Mutating a nanobody against a Streptomyces PqqD family protein

A tryptophan on one of the target's helices was the landmark of this site, with a hydrophobic patch, several acidic side chains and an exposed strand edge nearby. The target was a PqqD family protein from Streptomyces, and the binder was a nanobody. Every structure and every effect on binding described here was computed, not measured.

Target sequence: MPAEVHGRAVPRHGLEVRIRSSEGAILLARYDQAYELPEVAAFIWRRIDGTDRVEDIARAVAERYGIDAGTALTDTAEMLAWLLDEELIRLGD

Starting nanobody: ELQLVESGGGLVQAGGSLTVSCAASGRTSSIDAMGWSRQAPGKERELVAVIDRDGNIKYADTVKGRFTISRDNAKNTLYLQMNSLKPEDTAMYYCAAEFAGAYPIIYWGQGTQVTVSG

Modelled complex:
């Protein structure tokens, strides 16, 4: 299972992540592993700035895409847990 | 944690056949769909074929009727059988795995080269 990510956590981009934008998606590379973040995941990635909490990012997702706030929080936290497990992000504090 | 390793690429004459494989290891239980994409020099990466957890399959129009995707769940291995190959099928072929979830992340392998000479 991926690591747990709570709503109050503050994510930051991982230190050795190479980033490229392509047609609304974001392409990430870390060492020899490549990842693609499609539209909604790309939106979340762009809001990872070391300041906003997970709950703030999820609220933005809910507003942008018309998604129930509780659902957006659960789904955003789940995606961020996968990014954390792959060391594409770090949590603050 | 998830690793995708492609193999089986090579040089083949136009009209020939080739099968490429992708072995998945690590966190394979979280995979919701797997597929193949390809990228020719100077071109954008193009989706070739996808098979989901339920066995539903989609192909790009450019390969329908010539390519067959299949999956061996016991071995966590994805296959692409390519028949009636054309020079325009020349590309690096990448395995991809999509994790389950509302906002899925796509993992990409490093690719295997397929070269079709005419």
């Amino acid at each position: 299972m991926p690591a747990e990510v709570h709503g109050r956590a503050v994510p930051r981009h991982g230190l050795e992540v190479r980033i490229r934008s392509s047609e609304g998606a974001i392409l990430l590379a870390r060492y020899d592993q490549a990842y693609e973040l499609p539209e909604v995941a790309a939106f979340i990635w762009r809001r990872i700035d070391g300041t906003d909490r997970v709950e703030d990012i999820a609220r933005a997702v809910a507003e942008r895409y018309g998604i129930d706030a509780g659902t957006a929080l659960t789904d955003t936290a789940e995606m961020l847990a996968w990014l954390l497990d792959e060391e594409l992000i770090r949590l603050g504090d | 944690e998830l690793q995708l390793v492609e193999s089986g690429g090579g040089l083949v004459q136009a009209g020939g056949s080739l099968t490429v494989s992708c072995a998945a290891s690590g966190r394979t239980s979280s995979i919701d769909a797997m597929g193949w994409s390809r990228q020719a020099p100077g071109k954008e990466r193009e989706l070739v074929a996808v098979i989901d957890r339920d066995g539903n399959i989609k192909y790009a129009d450019t390969v329908k009727g010539r390519f067959t995707i299949s999956r061996d769940n016991a071995k966590n291995t994805l296959y692409l059988q390519m028949n009636s190959l054309k020079p325009e099928d020349t590309a690096m072929y990448y395995c991809a795995a999509e994790f389950a979830g509302a906002y899925p992340i796509i993992y990409w392998g490093q690719g295997t080269q397929v070269t079709v000479s005419g």

Numbering is sequential along each chain, not by an antibody scheme. In the starting model, the nanobody's R27 and S30 in CDR1 and F99 in CDR3 gathered around that tryptophan, target W82. Further along CDR3, Y103 lay among target V40, I44, V61, D75, T76 and M79, and I105 rested against target L37, M79 and L83. The backbones of nanobody I106 and framework W108 paired with the target strand at E36 and A34. Each step mutated the running best, which at first was this nanobody.

Step 1, Y103R/I106V, gave a far poorer predicted binder. The variant could not be placed reliably on the target. Arginine put a charge where the tyrosine ring had met mostly hydrophobic side chains, a plausible cost, although the two mutations were not separated.

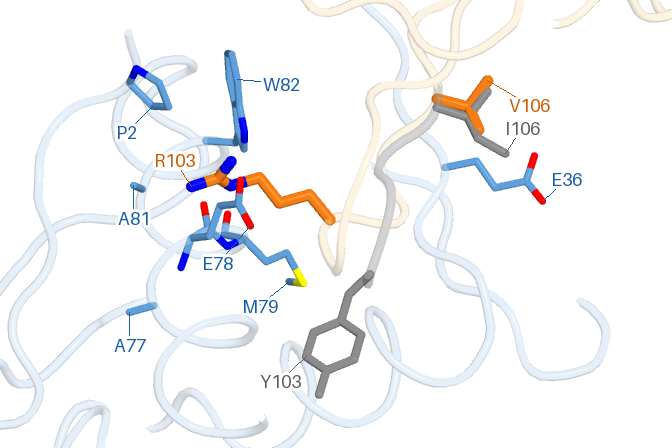
Y103R/I106V laid onto the earlier pose near target E36, M79 and W82, with old side chains gray, new ones orange and target residues blue. In every panel, a dashed line is a polar contact in that particular model; a bond that most other predictions lack is treated as absent in the text.

Step 2, A100V/I106V, left predicted binding about the same and was not kept. In CDR3, V100 grazed target W82, where alanine had made no steady contact. V106 held the backbone hydrogen bond to target E36 but lost the packing against it, so that packing seemed dispensable, at least alongside V100.

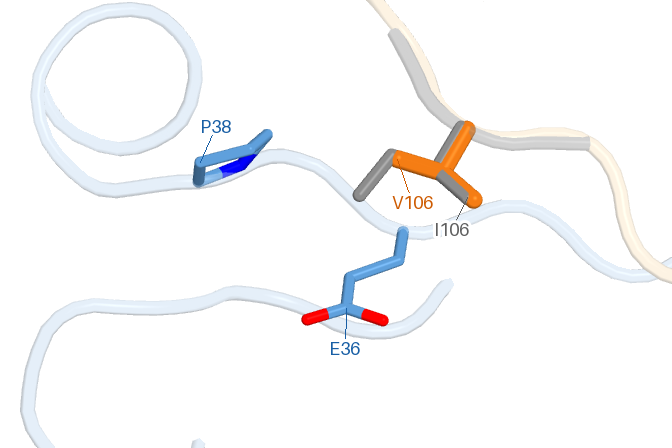
I106V beside target E36 and P38.

In step 3, R27L made no real difference to predicted binding. Leucine still leaned on target W82 but could not form arginine's salt bridge with target D85. Either the bridge was worth little or the hydrophobic contact made up for it. R27 stayed.

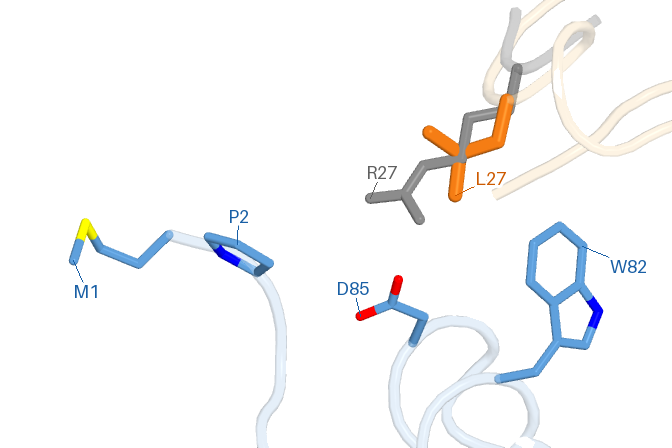
R27L with target M1, P2, W82 and D85.

Step 4, I106S, was predicted to weaken binding, and no dependable pose emerged. Serine has the backbone groups needed to pair with target E36, so the loss pointed to the side chain. Isoleucine favors an extended strand and may also have sheltered that hydrogen bond from water.

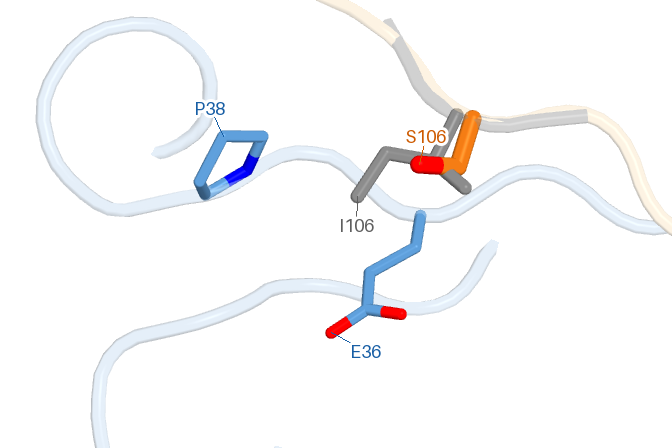
I106S next to target E36 and P38.

Y103M/I106R, in step 5, made a much poorer predicted binder, with no convincing placement on the target. Methionine is hydrophobic but lacks tyrosine's flat ring, and any attraction between arginine and target E36 did not rescue the pair. Neither mutation could be blamed alone.

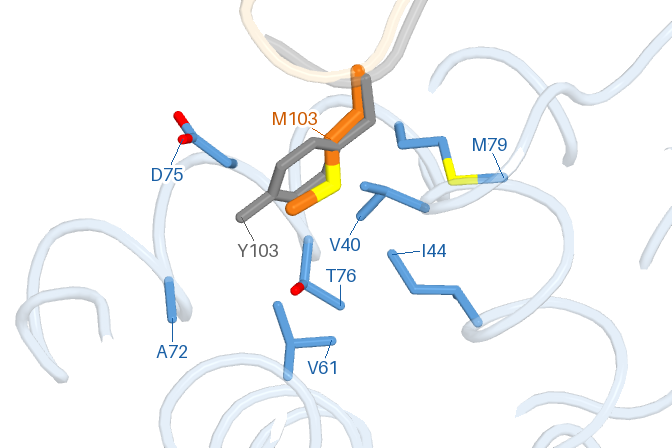
Y103M among target V40, I44, V61 and M79.

Step 6 tried I106H, which was predicted to weaken binding. The pose was again uncertain. Histidine is bulkier than serine, so size alone apparently could not replace isoleucine's nonpolar, branched side chain against target E36.

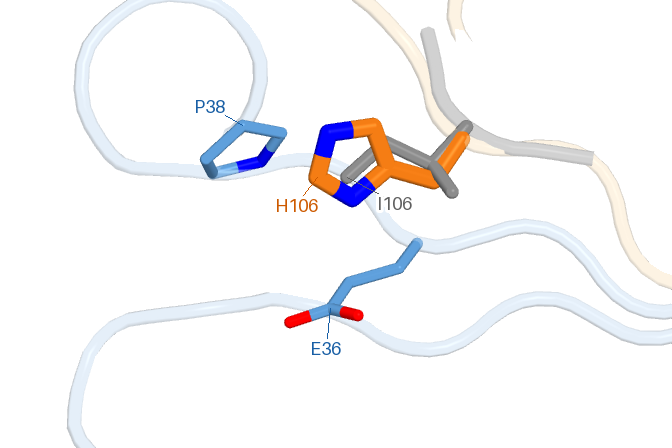
I106H alongside target E36 and P38.

Step 7, I106T, produced a poorer predicted binder. The backbone bond to target E36 survived, but the packing there went, as did the contact between nanobody Y103 and target T76. Threonine is shaped much like the valine tolerated in step 2, which suggested that polarity was the trouble, though that comparison also involved A100V. The starting nanobody remained the running best.

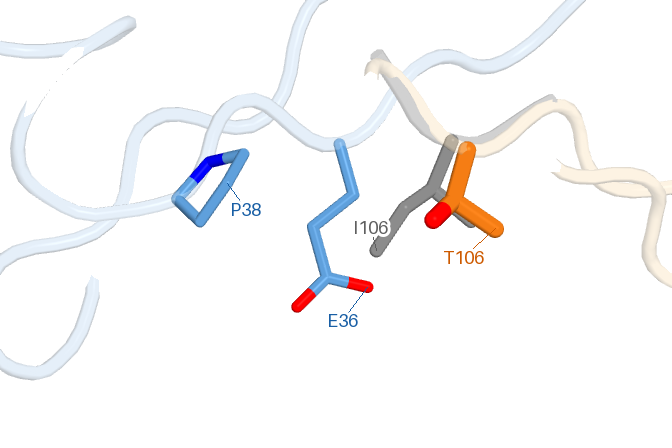
I106T with target E36 and P38.

Step 8, Y107R, was predicted to strengthen binding. Arginine lay against target Q33 and Y35, as tyrosine had. Elsewhere in CDR3, F99 gained contact with target E86, and the A100 backbone formed a hydrogen bond to target W82. The loop may have settled differently, and a positive charge may have suited the acidic surroundings. This became the running best.

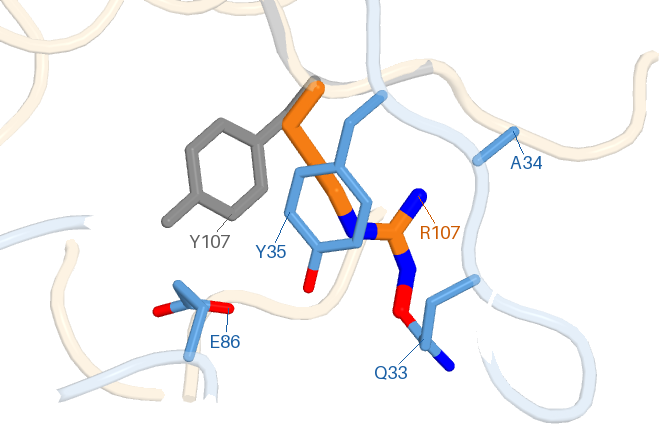
Y107R near target Q33, A34, Y35 and E86.

In step 9, F99I/Y103N yielded a poorer predicted binder. Position 99 traded target E86 for W82, while asparagine reached only V40 and M79 of the target pocket that tyrosine had filled. The nanobody's A102 gained a backbone hydrogen bond to target E78, but A100 lost its bond to target W82 and I105 lost target M79. Thinner hydrophobic packing was a likely contributor.

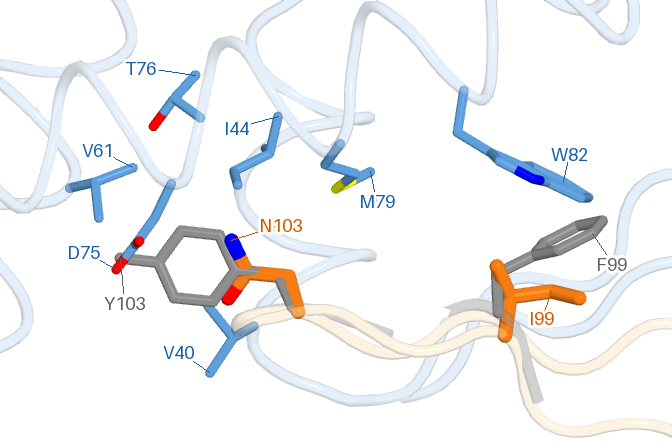
F99I/Y103N with target V40, I44, M79 and W82.

Step 10, G101Y/Y103H, was predicted to weaken binding. Histidine kept target V40, I44, D75 and M79 but no longer reached V61, I67 or T76, and Y101 only brushed target E78, as glycine had. Nanobody R27 and A100 gained packing against target W82, while A100 lost its hydrogen bond there. The smaller, more polar ring may have suited the pocket less, or the loop may have missed glycine's flexibility.

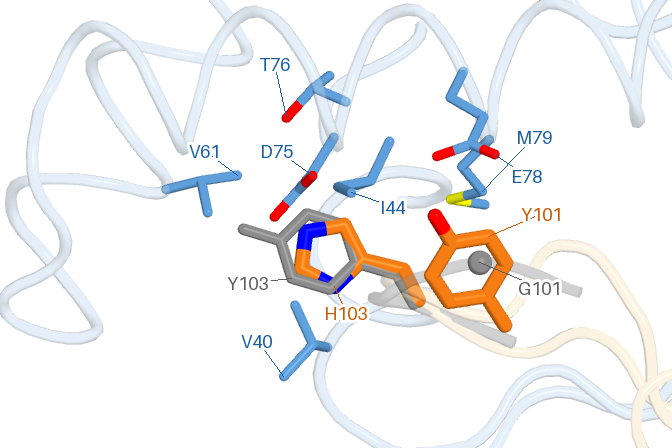
G101Y/Y103H near target V40, V61, E78 and M79.

With Y103S/R107W, step 11 gave a far poorer predicted binder that found no reliable pose. Serine was too short to fill the tyrosine's pocket, and tryptophan swapped a flexible cation for rigid bulk beside target Q33 and Y35. Either could have contributed.

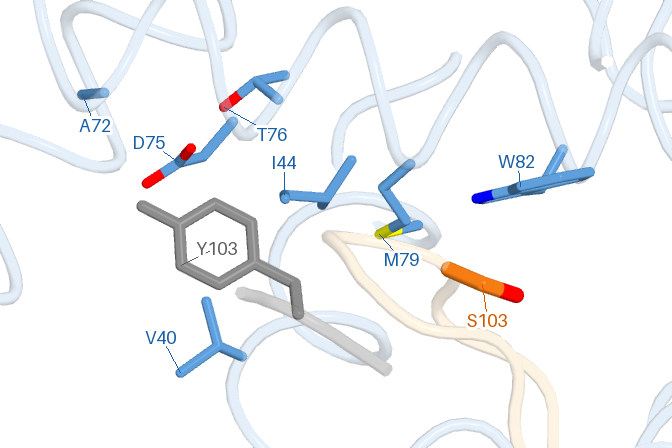
Y103S laid onto the earlier pose, with target V40, I44, D75 and M79.

Step 12, G101H/Y103A, left predicted binding essentially unchanged. Alanine touched only target V40 and M79, and H101 skimmed target E78. Nanobody R27 gained packing on target W82, while F99 lost target E86 and A100 lost its hydrogen bond. These contacts did not explain how so much packing could go at no cost, but tyrosine was evidently not indispensable. The variant was not kept.

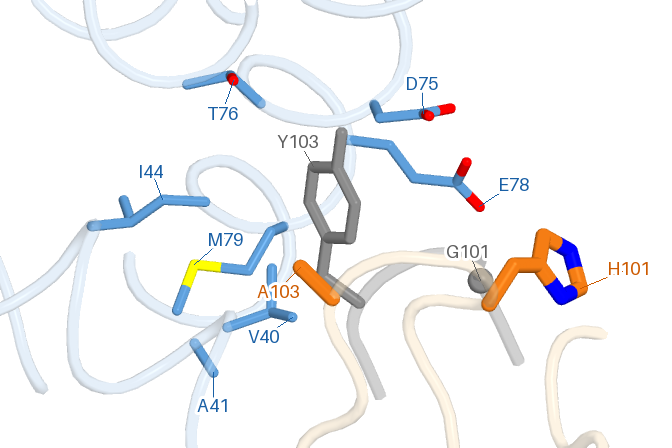
G101H/Y103A with target V40, I44, E78 and M79.

In step 13, S30D had no appreciable effect on predicted binding. Aspartate stayed against target W82 and added a hydrogen bond to the backbone of target M1. Chain ends are often mobile, which may be why that bond bought nothing. S30 was retained.

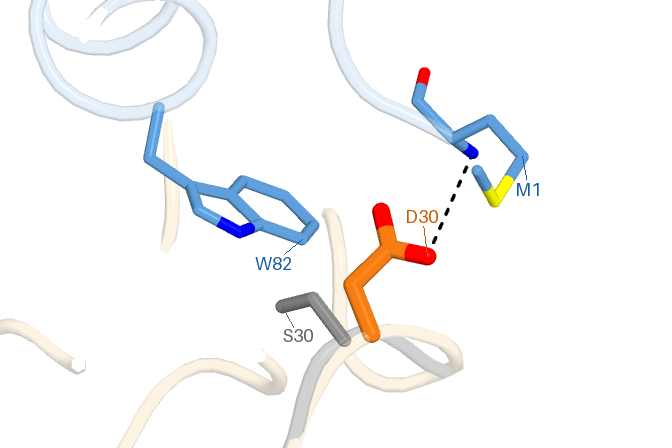
S30D beside target M1 and W82.

Step 14, R27N/I106M, made a poorer predicted binder. Asparagine gave up arginine's salt bridge to target D85 and its hydrogen bond to the target M1 backbone, and scarcely reached W82 or D85. Methionine preserved both the pairing and the packing with target E36. A new salt bridge from nanobody E1 to target R30, and contact between nanobody I105 and target Y35, did not compensate. The visible losses were at position 27, although I106M could not be cleared.

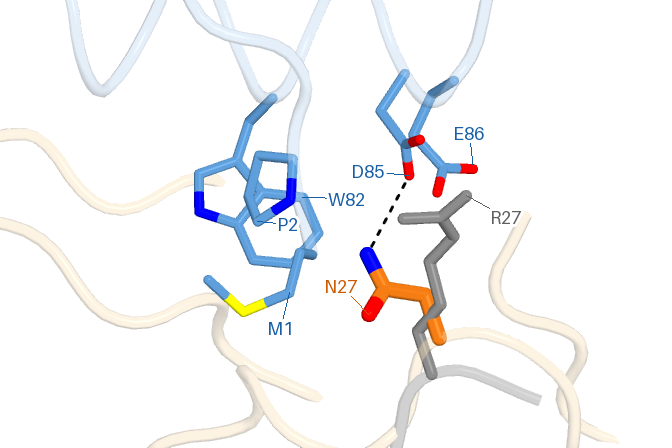
R27N among target M1, W82, D85 and E86.

Step 15, F99R/R107L, gave a better predicted binder. R99 lay against target W82 and E86 and formed salt bridges with D85 and E86, a natural fit for a long side chain with a charged tip. L107 kept target Y35 but let go of Q33, which gained a backbone hydrogen bond from nanobody W108. The bond from A100 to target W82 disappeared. Moving the positive charge plausibly helped, and both mutations entered the running best.

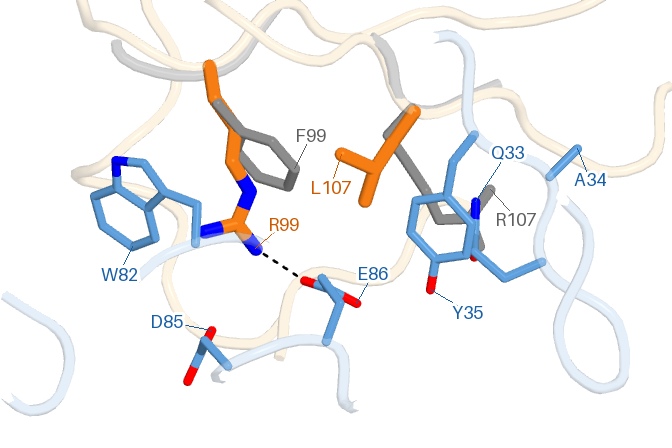
F99R/R107L with target Y35, W82, D85 and E86.

D54G/L107Y, in step 16, was predicted to strengthen binding. The restored tyrosine reached target E86 as well as Y35, whereas leucine had met only Y35. Position 54, in CDR2, made no steady target contact before or after. The broader ring offered one explanation, but removing a negative charge from a binder facing an acidic site could also have helped. Both mutations were carried forward.

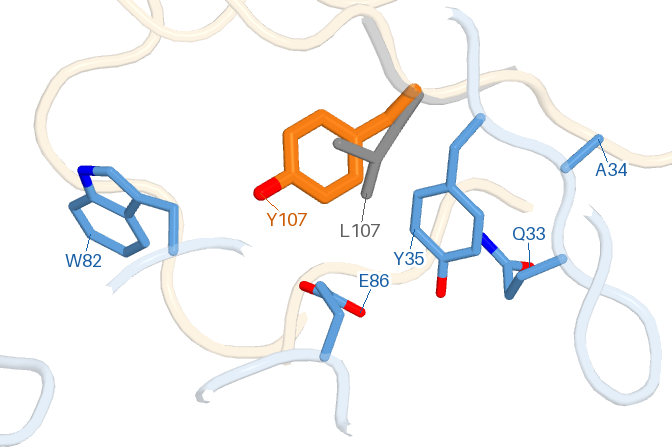
L107Y near target Y35, W82 and E86.

Step 17, I105D/Y107H, was predicted to weaken binding sharply, and the variant had no trustworthy pose. I105 had nestled among target L37, M79, W82 and L83, where burying a carboxylate should be costly. That seemed the likelier cause, though histidine also replaced the ring lying against target Y35 and E86.

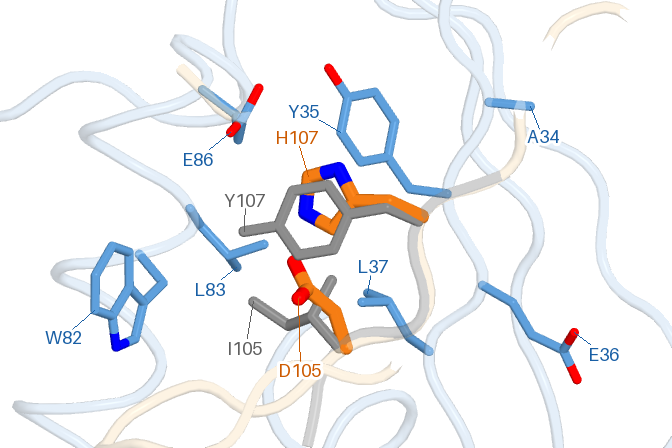
I105D/Y107H laid onto the earlier pose, with target Y35, L37, L83 and E86.

Step 18 returned to S30D, and predicted binding stayed about level. Aspartate rested against target W82, which serine by then only grazed, but the closer contact brought no evident benefit and the mutation was dropped.

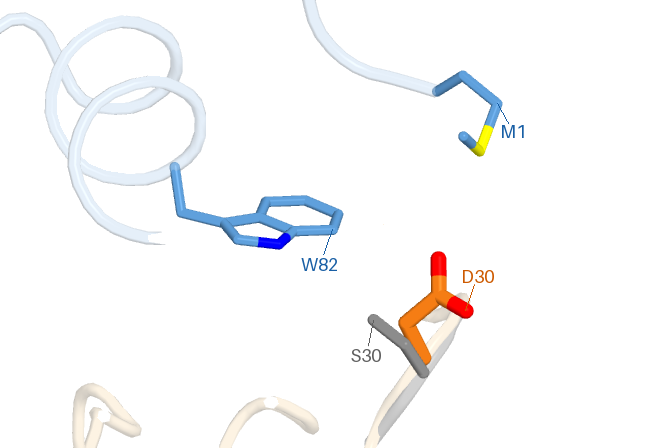
S30D with target M1 and W82.

The best design overall came from step 16 and was a far better predicted binder than the start. It differed only by D54G/F99R, since position 107 had passed through arginine and leucine back to tyrosine.

Final nanobody: ELQLVESGGGLVQAGGSLTVSCAASGRTSSIDAMGWSRQAPGKERELVAVIDRGGNIKYADTVKGRFTISRDNAKNTLYLQMNSLKPEDTAMYYCAAERAGAYPIIYWGQGTQVTVSG

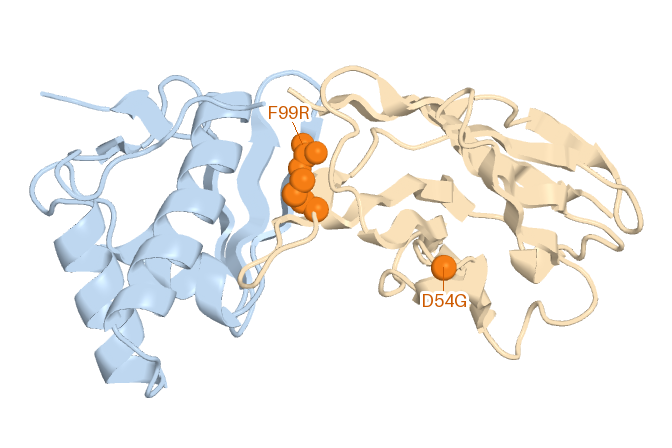
The whole final complex, with the target pale blue, the nanobody pale orange and the changes D54G/F99R as orange spheres.

In the confidently modelled final interface, nanobody R99 lay on target W82, but its salt bridges from step 15 were not evident, so they could not safely be credited with the gain. Target D85 paired with nanobody R27, and the nanobody's E1 and L2 made backbone hydrogen bonds to target D85 and E86.

Overall, the predictions favored a binder that paired its backbone at 106 and 108 with target E36 and A34, with a nonpolar, branched side chain at 106 and a hydrophobic one at 105 facing target L37, M79 and L83. Tyrosine at 103 filled the neighboring pocket best, although alanine was tolerated alongside H101. Around target W82 and its acidic neighbors, the favored combination was arginine at 99 and tyrosine at 107, with glycine at 54 away from the contacts, while arginine or leucine served at 27. The predictions argued against serine, threonine or histidine at 106 and, from paired mutations only, against a charge at 103 or 105 and smaller polar residues at 103.